# Mutating an antibody Fv against a bacterial sigma-24 subunit

Our target is the bacterial RNA polymerase sigma-24 subunit, of the ECF subfamily.

Target sequence: MCDGPEAGLAHIEAALEQGELANYYLAHSARADMCRRLGRTAEARASYEKALALTQQEPERKFLQERIRQLK

Starting Fv, numbered sequentially along each chain: VH: QVQLVESGPGLVQPSQSLSITCTVSGFSHRIEIIHWVRQSPGKGLEWLGVIIAGNITFYNAAFISRLSITKDNSKSQVFFKMNSLQPNDTAVYYCDRVNLGILAMDYWGQGTLVTVSA VL: DVLMTQSPLSLPVSLGDQASISCRSSQTVLDGNGNNYLEWYLQKPGQSPKLLIYKGSNRFYGVPDRFSGSGSGTDFTLKISRVEAEDLGVYYCFQSLGHQQTFGGGTKLEIK

The predicted pose of the binder on its target:
Amino acid sequence: MCDGPEAGLAHIEAALEQGELANYYLAHSARADMCRRLGRTAEARASYEKALALTQQEPERKFLQERIRQLK
Amino acid sequence: QVQLVESGPGLVQPSQSLSITCTVSGFSHRIEIIHWVRQSPGKGLEWLGVIIAGNITFYNAAFISRLSITKDNSKSQVFFKMNSLQPNDTAVYYCDRVNLGILAMDYWGQGTLVTVSA
Amino acid sequence: DVLMTQSPLSLPVSLGDQASISCRSSQTVLDGNGNNYLEWYLQKPGQSPKLLIYKGSNRFYGVPDRFSGSGSGTDFTLKISRVEAEDLGVYYCFQSLGHQQTFGGGTKLEIK
């Protein structure tokens, strides 16, 4: 059951602080999405850019670049 | 020791929904990453989706319109729901734990066979 | 959508032979830190799949050293230096980099 963006963000950030997910692409993509939904634009951009650095797959890069472009 | 057990209905009629519960035991880590995978007769393994920290999900694009994965951390359970089943959805369904140190599926459930009647 | 292509589809061997299984990805599975998100699984008859190799070349705990993974980016190989009866079954590669994750079609290792 989804707990909403704020609770989701706290869980992901705890995992990132422990280092277990530091290089896990989906963790950074998920953090970015939670921050975006909360209106925390600078944090969302930073997390999308981290995810972008972790993938060279063209479809994934296009997805992330579009998400970054849409942040305001 | 980590153990995953899938519990599902066995037989499903066409157009009905499938619900499977994955019960995870021996895993005390606060963060769980659980994949769902199926294996149909005559076909190989097919990735369906993943639920990660924060109850965030990613789905195989072919299934996204009819698939929902949720979890209840208090019960150590992950729930898989797929709507509008057809006979070609007949398969063994697995839930799988990701080892956070290596980011790979190191524990698989035994699988539950779901048959969609023709 | 990342396509994973395995070859051969069936690999008949005699016990003691070397076996080699190929997996090719339509997109790179190499991440920005130099890790290949490519795994190998073995499914023996009547069993769930079991992890053999993670990140392209690392043997999982308890996997015999006769198994080795190699390759990077888009081309990967699993080798078994001396096939034993317990090695028979279907081998799957899996890519786990990104929002869409994909199994290869499988390679059945069987006795001639």

Every structure here, and every rise, fall or tie in affinity, is a computational estimate rather than a measurement.

## VH leucine 100 to proline, VH leucine 103 to glutamine, VL glycine 32 to leucine

With these three mutations, predicted affinity is about unchanged. In CDR-H3, VH Pro100 still packs against the target's Glu20, and VH Gln103 against its Tyr24. (Throughout, residues without a VH or VL label are the target's.) In CDR-L1, VL Leu32 trades glycine's backbone hydrogen bond with Leu54 for packing on Ala53 and Gln56, perhaps an even exchange. We keep the starting design as the parent, our best so far.

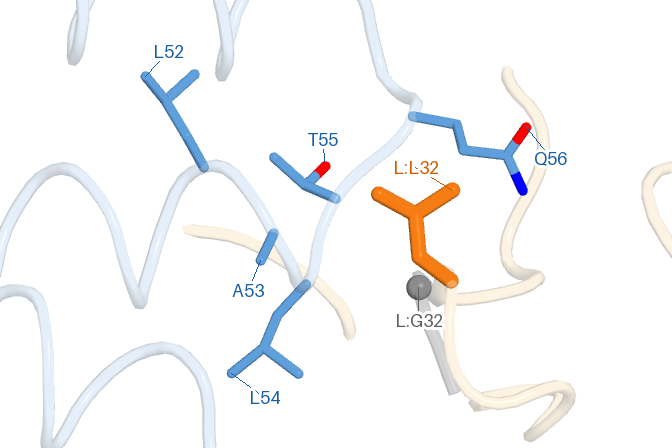
VL glycine 32 to leucine beside target residues Leu52 to Gln56, with the old side chain gray, the new one orange and the target blue. Dashes in these pictures mark polar contacts in a single prediction; the discussion ignores those that don't recur across predictions.

## VL glycine 98 to isoleucine

Predicted affinity is far lower, and we discard the mutant. In the parent, this CDR-L3 glycine only grazes Tyr25, Leu26, Gln57 and Glu60. With isoleucine, no reliable binding pose emerges. Possibly a branched side chain has no room here.

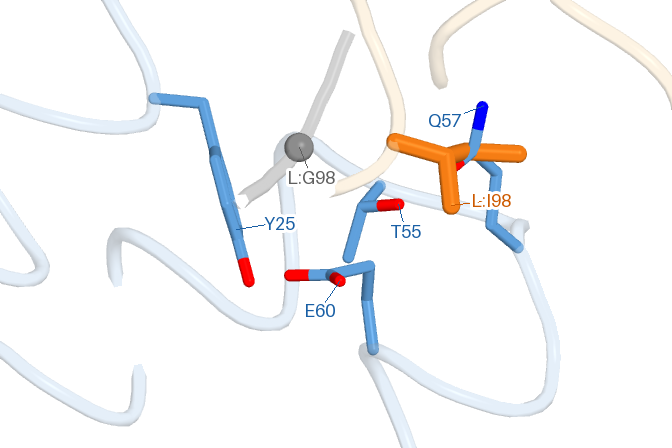
VL glycine 98 to isoleucine, overlaid on the parent's pose, near Tyr25, Thr55, Gln57 and Glu60.

## VL glycine 98 to leucine

This mutant also has far lower predicted affinity and is dropped. Leucine branches farther from the backbone, yet the pose is again uncertain. I infer that the loop needs glycine's small size or its backbone freedom.

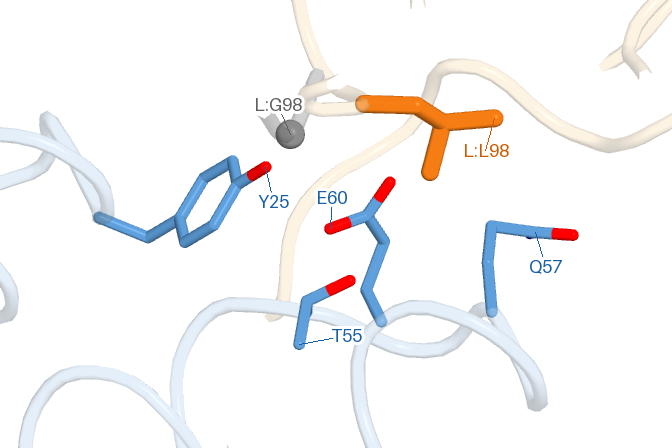
VL glycine 98 to leucine, near Tyr25, Thr55, Gln57 and Glu60.

## VH alanine 53 to valine

Here predicted affinity is higher, and the mutant becomes the parent. In CDR-H2, the alanine packs on the helical residues His11 and Ile12. Valine keeps both and reaches Ala15, while neighboring VH Ile52 picks up Tyr24. Two extra methyl groups plausibly fit this largely nonpolar surface more snugly.

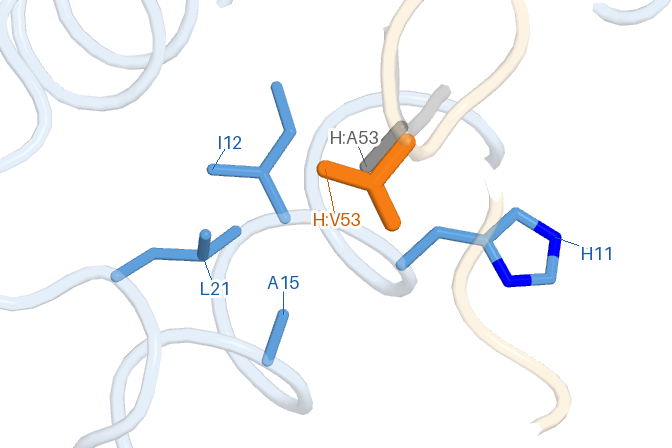
VH alanine 53 to valine, with His11, Ile12, Ala15 and Leu21.

## VL histidine 99 to tryptophan

Tryptophan gives lower predicted affinity, so histidine stays. This CDR-L3 histidine hydrogen bonds to Tyr25, Ser29 and Glu60 and packs among Tyr25, Leu26, Glu60 and Phe63. Tryptophan reaches Leu64 but loses Leu26 and the side-chain bond to Glu60. The site seems to suit histidine's compact ring, which has two nitrogens for hydrogen bonding against tryptophan's one.

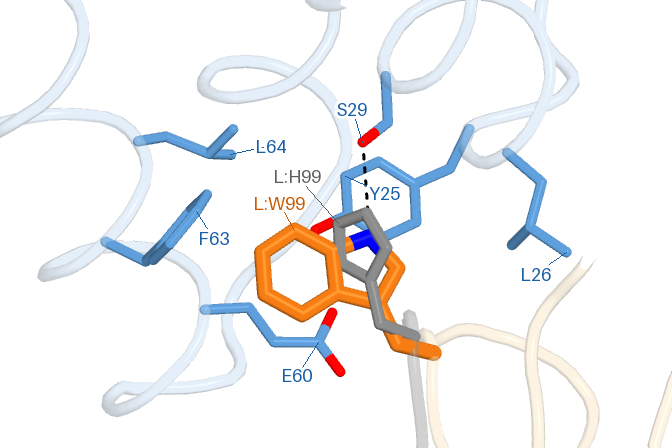
VL histidine 99 to tryptophan, among Tyr25, Leu26, Ser29, Glu60, Phe63 and Leu64.

## VH valine 53 to tyrosine, VH asparagine 55 to glycine, VH isoleucine 56 to valine

Together these CDR-H2 mutations lower predicted affinity, and the parent stands. VH Tyr53 reaches Leu21 and Ala27 but leaves His11. VH Val56 keeps Ala30 and Met34 but loses Ile12. VH residue 55 only brushes the target's N-terminus in either form. The loop may sit less well against the helix, though we cannot blame any one mutation.

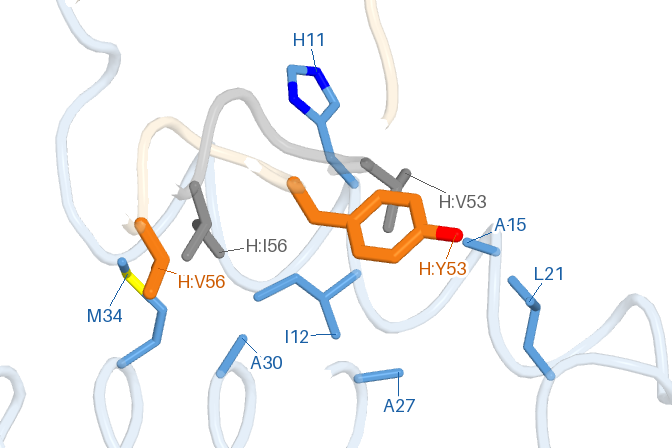
VH valine 53 to tyrosine and VH isoleucine 56 to valine, with His11, Ile12, Ala15, Leu21, Ala27, Ala30 and Met34.

## VH histidine 29 to lysine, VH phenylalanine 58 to serine, VL leucine 97 to tyrosine

Predicted affinity comes out lower, and we keep none of the three. VH Lys29 in CDR-H1 gains a salt bridge to Glu20, and VL Tyr97 in CDR-L3 hydrogen bonds to the backbone of Leu54 and Thr55. But VH Ser58 gives up phenylalanine's packing on Leu26 and Ala30. Losing that hydrophobic cover may outweigh the polar gains.

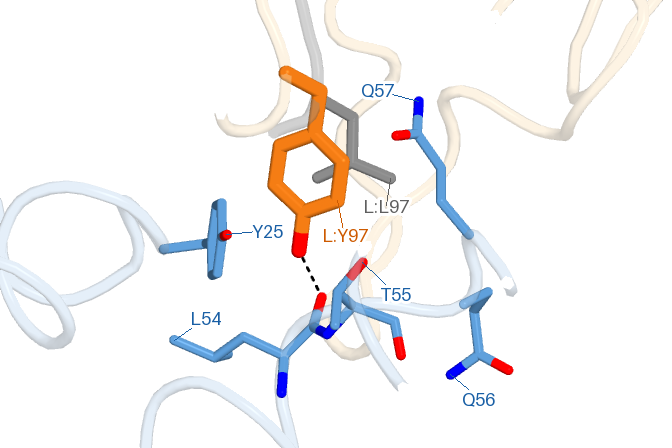
VL leucine 97 to tyrosine, beside Tyr25 and Leu54 to Gln57.

## VL tyrosine 37 to tryptophan

The larger ring brings higher predicted affinity, and we carry it forward. Where this CDR-L1 tyrosine hardly reaches Asn23, tryptophan packs against both Asn23 and Tyr24. It probably fills spare room beside that target loop.

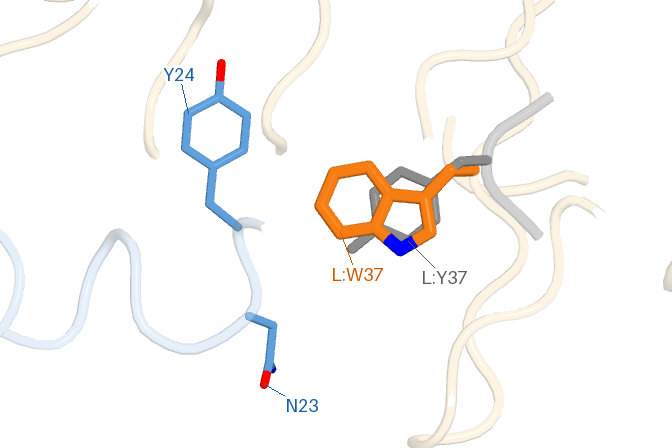
VL tyrosine 37 to tryptophan, beside Asn23 and Tyr24.

## VH glycine 54 to lysine, VL leucine 97 to asparagine

This pair has higher predicted affinity and gives us a new parent. In CDR-H2, VH Lys54 packs on His11, which glycine only skims. VL Asn97 keeps leucine's backbone bond to Gln57 and adds hydrogen bonds to Thr55 and the Leu54 backbone. An amide seems well suited to that polar loop, but either mutation could supply the gain.

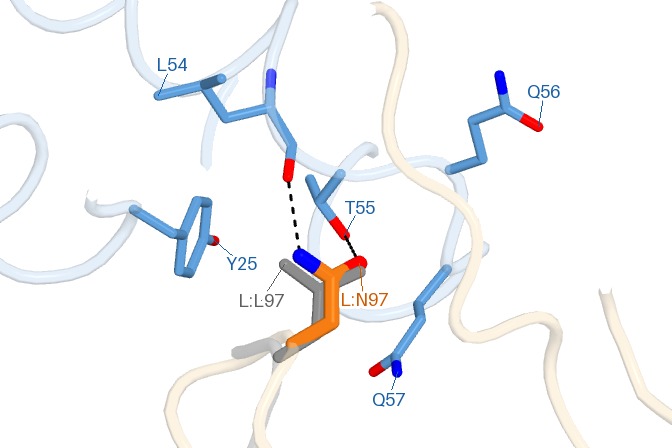
VL leucine 97 to asparagine, beside Tyr25 and Leu54 to Gln57.

## VH arginine 30 to valine, VH isoleucine 56 to leucine, VH leucine 100 to isoleucine

We get far lower predicted affinity and leave the parent alone. In CDR-H1, VH Val30 loses arginine's packing on Gln18. VH Leu56 shifts from Gly8 and Ile12 toward Asp33 and Met34, while VH Ile100 keeps Glu20 and adds Leu21. A looser hold on the target's first helix may explain the drop, although the three effects cannot be separated.

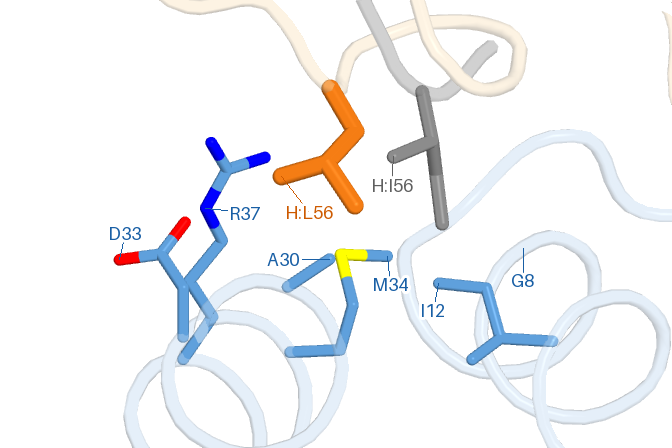
VH isoleucine 56 to leucine, with Gly8, Ile12, Ala30, Asp33, Met34 and Arg37.

## VH isoleucine 52 to leucine

Predicted affinity is far lower for this isomer, so isoleucine stays. The CDR-H2 leucine keeps Tyr24 and Leu26 and adds Ile12, and VH Lys54 gains a salt bridge to Asp3. Across the interface, VL Asn97 loses Thr55. These contacts do not account for so large a drop; the position of the branch may matter to the loop's shape.

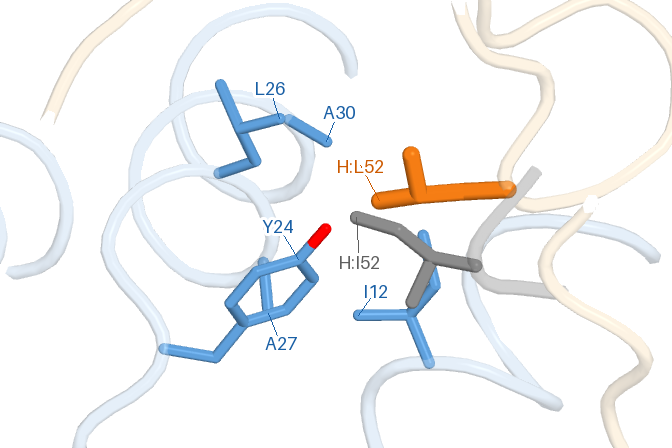
VH isoleucine 52 to leucine, with Ile12, Tyr24, Leu26, Ala27 and Ala30.

## VH valine 98 to leucine

One added carbon leaves predicted affinity far lower, and the mutant is set aside. This CDR-H3 valine has no stable contact with the target. Leucine reaches Tyr24, but VH Ile33 and VH Ile52 both lose that ring. The new contact appears to displace better ones.

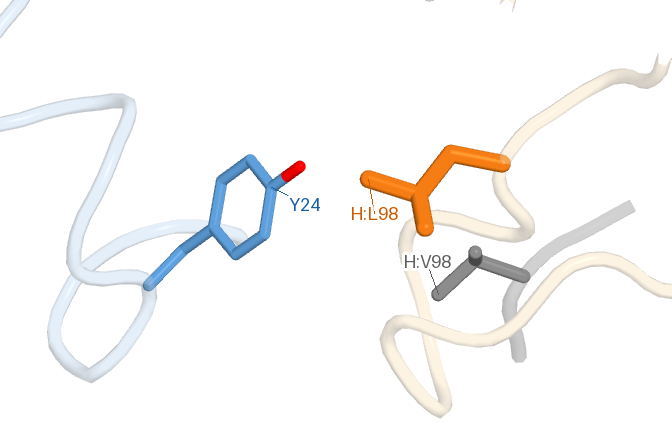
VH valine 98 to leucine, beside Tyr24.

## VH valine 50 to alanine, VH leucine 100 to threonine, VL leucine 30 to serine

For this mutant predicted affinity is lower, and we stay with the parent. VH Thr100 adds a hydrogen bond to Glu20, but VH Ala50 in CDR-H2 loses valine's light touch on Tyr24 and Leu26. In CDR-L1, VL residue 30 stays marginal to Gln56, while VL Asn33 loses its bond to Asn23. The new bond apparently cannot offset the losses.

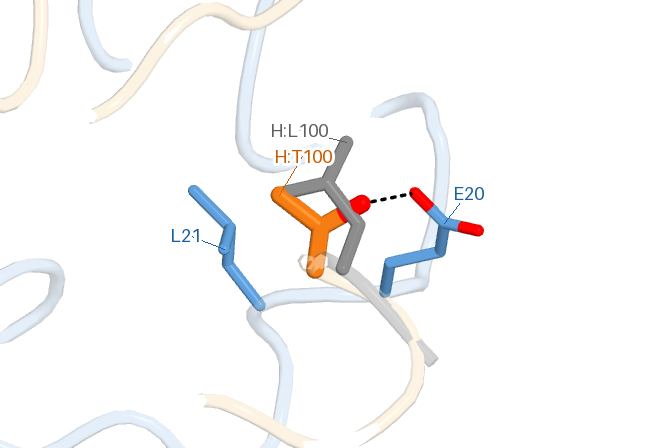
VH leucine 100 to threonine, beside Glu20 and Leu21.

## VH isoleucine 31 to valine

Predicted affinity is essentially level, so the parent is retained. Both side chains pack on Ala15 from CDR-H1, suggesting that isoleucine's extra carbon contributes little.

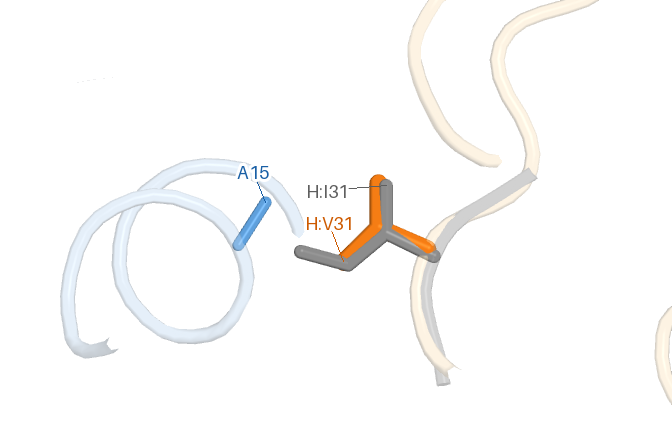
VH isoleucine 31 to valine, beside Ala15.

## VH valine 50 to methionine, VL asparagine 97 to aspartate

The result is lower predicted affinity, and neither mutation is kept. VH Met50 now packs on Leu26, but VH Ile33 loses Tyr24 and VH Phe58 loses Ala30. VL Asp97 holds Gln57 while losing the bonds to Leu54 and Thr55. Aspartate cannot donate a hydrogen bond to a backbone carbonyl as asparagine can, though crowding by methionine may also contribute.

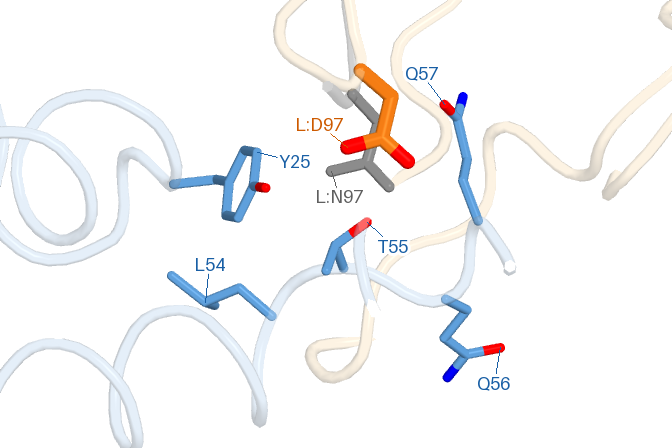
VL asparagine 97 to aspartate, beside Tyr25 and Leu54 to Gln57.

## VH isoleucine 31 to valine, VL valine 29 to asparagine, VL leucine 30 to histidine

Predicted affinity is higher, and all three mutations enter the parent. VH Val31 still packs on Ala15 and was neutral alone, which points to the CDR-L1 pair. VL Asn29 turns a glancing contact with Gln57 into a hydrogen bond, while VL His30, like leucine, only grazes Gln56. The amide pairing is my likeliest explanation, even as VL His99 loses its bond to Tyr25.

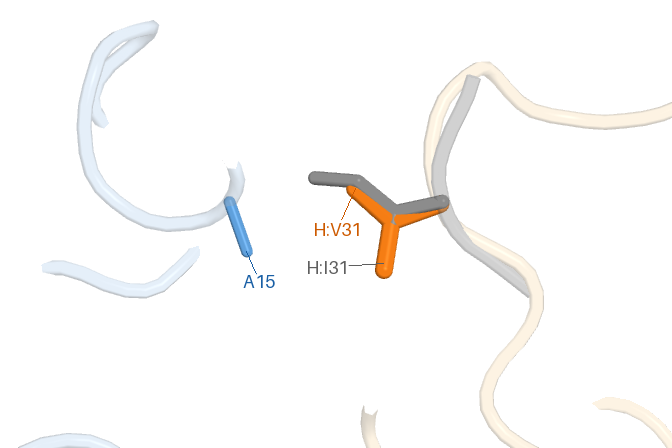
VH isoleucine 31 to valine, beside Ala15.

## VH asparagine 55 to serine

Serine leaves predicted affinity about the same, and we keep asparagine. Both pack on Asp3, but only asparagine hydrogen bonds to it. That bond, near the end of the target chain, seems to be worth little.

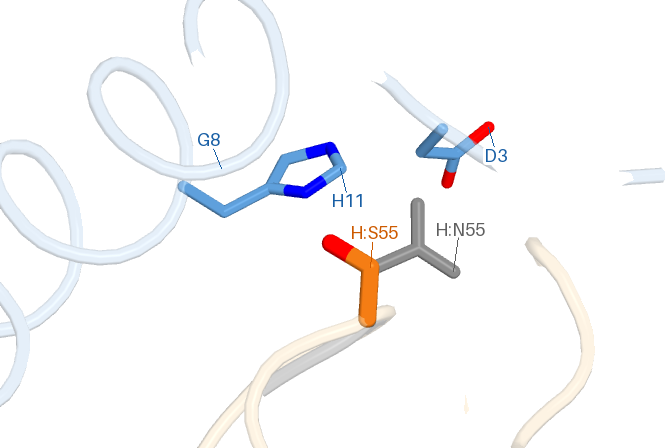
VH asparagine 55 to serine, with Asp3, Gly8 and His11.

## What this target wants

The best design has far higher predicted affinity than the start, with a confidently modelled interface. It carries VH Val31, Val53 and Lys54, and VL Asn29, His30, Trp37 and Asn97.

Final sequence: VH: QVQLVESGPGLVQPSQSLSITCTVSGFSHRVEIIHWVRQSPGKGLEWLGVIIVKNITFYNAAFISRLSITKDNSKSQVFFKMNSLQPNDTAVYYCDRVNLGILAMDYWGQGTLVTVSA VL: DVLMTQSPLSLPVSLGDQASISCRSSQTNHDGNGNNWLEWYLQKPGQSPKLLIYKGSNRFYGVPDRFSGSGSGTDFTLKISRVEAEDLGVYYCFQSNGHQQTFGGGTKLEIK

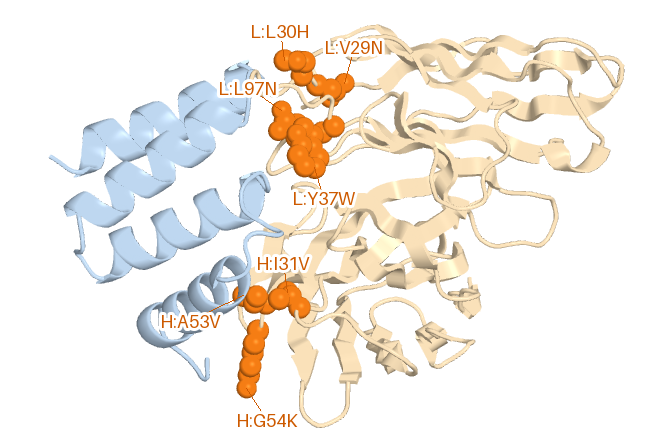
The final complex, target pale blue and Fv pale orange, with side chains that differ from the start as orange spheres.

On the VH side, the predictions favor closely fitted hydrophobic residues: VH Val53 on His11 and Ile12, VH Ile52 and VH Ile33 on Tyr24, VH Ile56 between Ile12 and Ala30, and VH Phe58 over Leu26 and Ala30. VH Lys54 adds packing on His11, although it was never tested alone.

On the VL side, they favor neutral hydrogen-bonding groups along Leu54 to Gln57, supplied by VL Gln27, Asn29, Gln95 and Asn97. They also favor histidine at VL 99, bonded to Ser29 and Glu60, and tryptophan at VL 37 beside Asn23.

They argue against bulk in place of VL Gly98, tryptophan at VL 99, leucine at VH 52 or VH 98, and, less certainly, aspartate at VL 97. VH 31 and VH 55 tolerate modest trimming. Above all, check what a new contact displaces, because several mutants gain one and still have lower predicted affinity.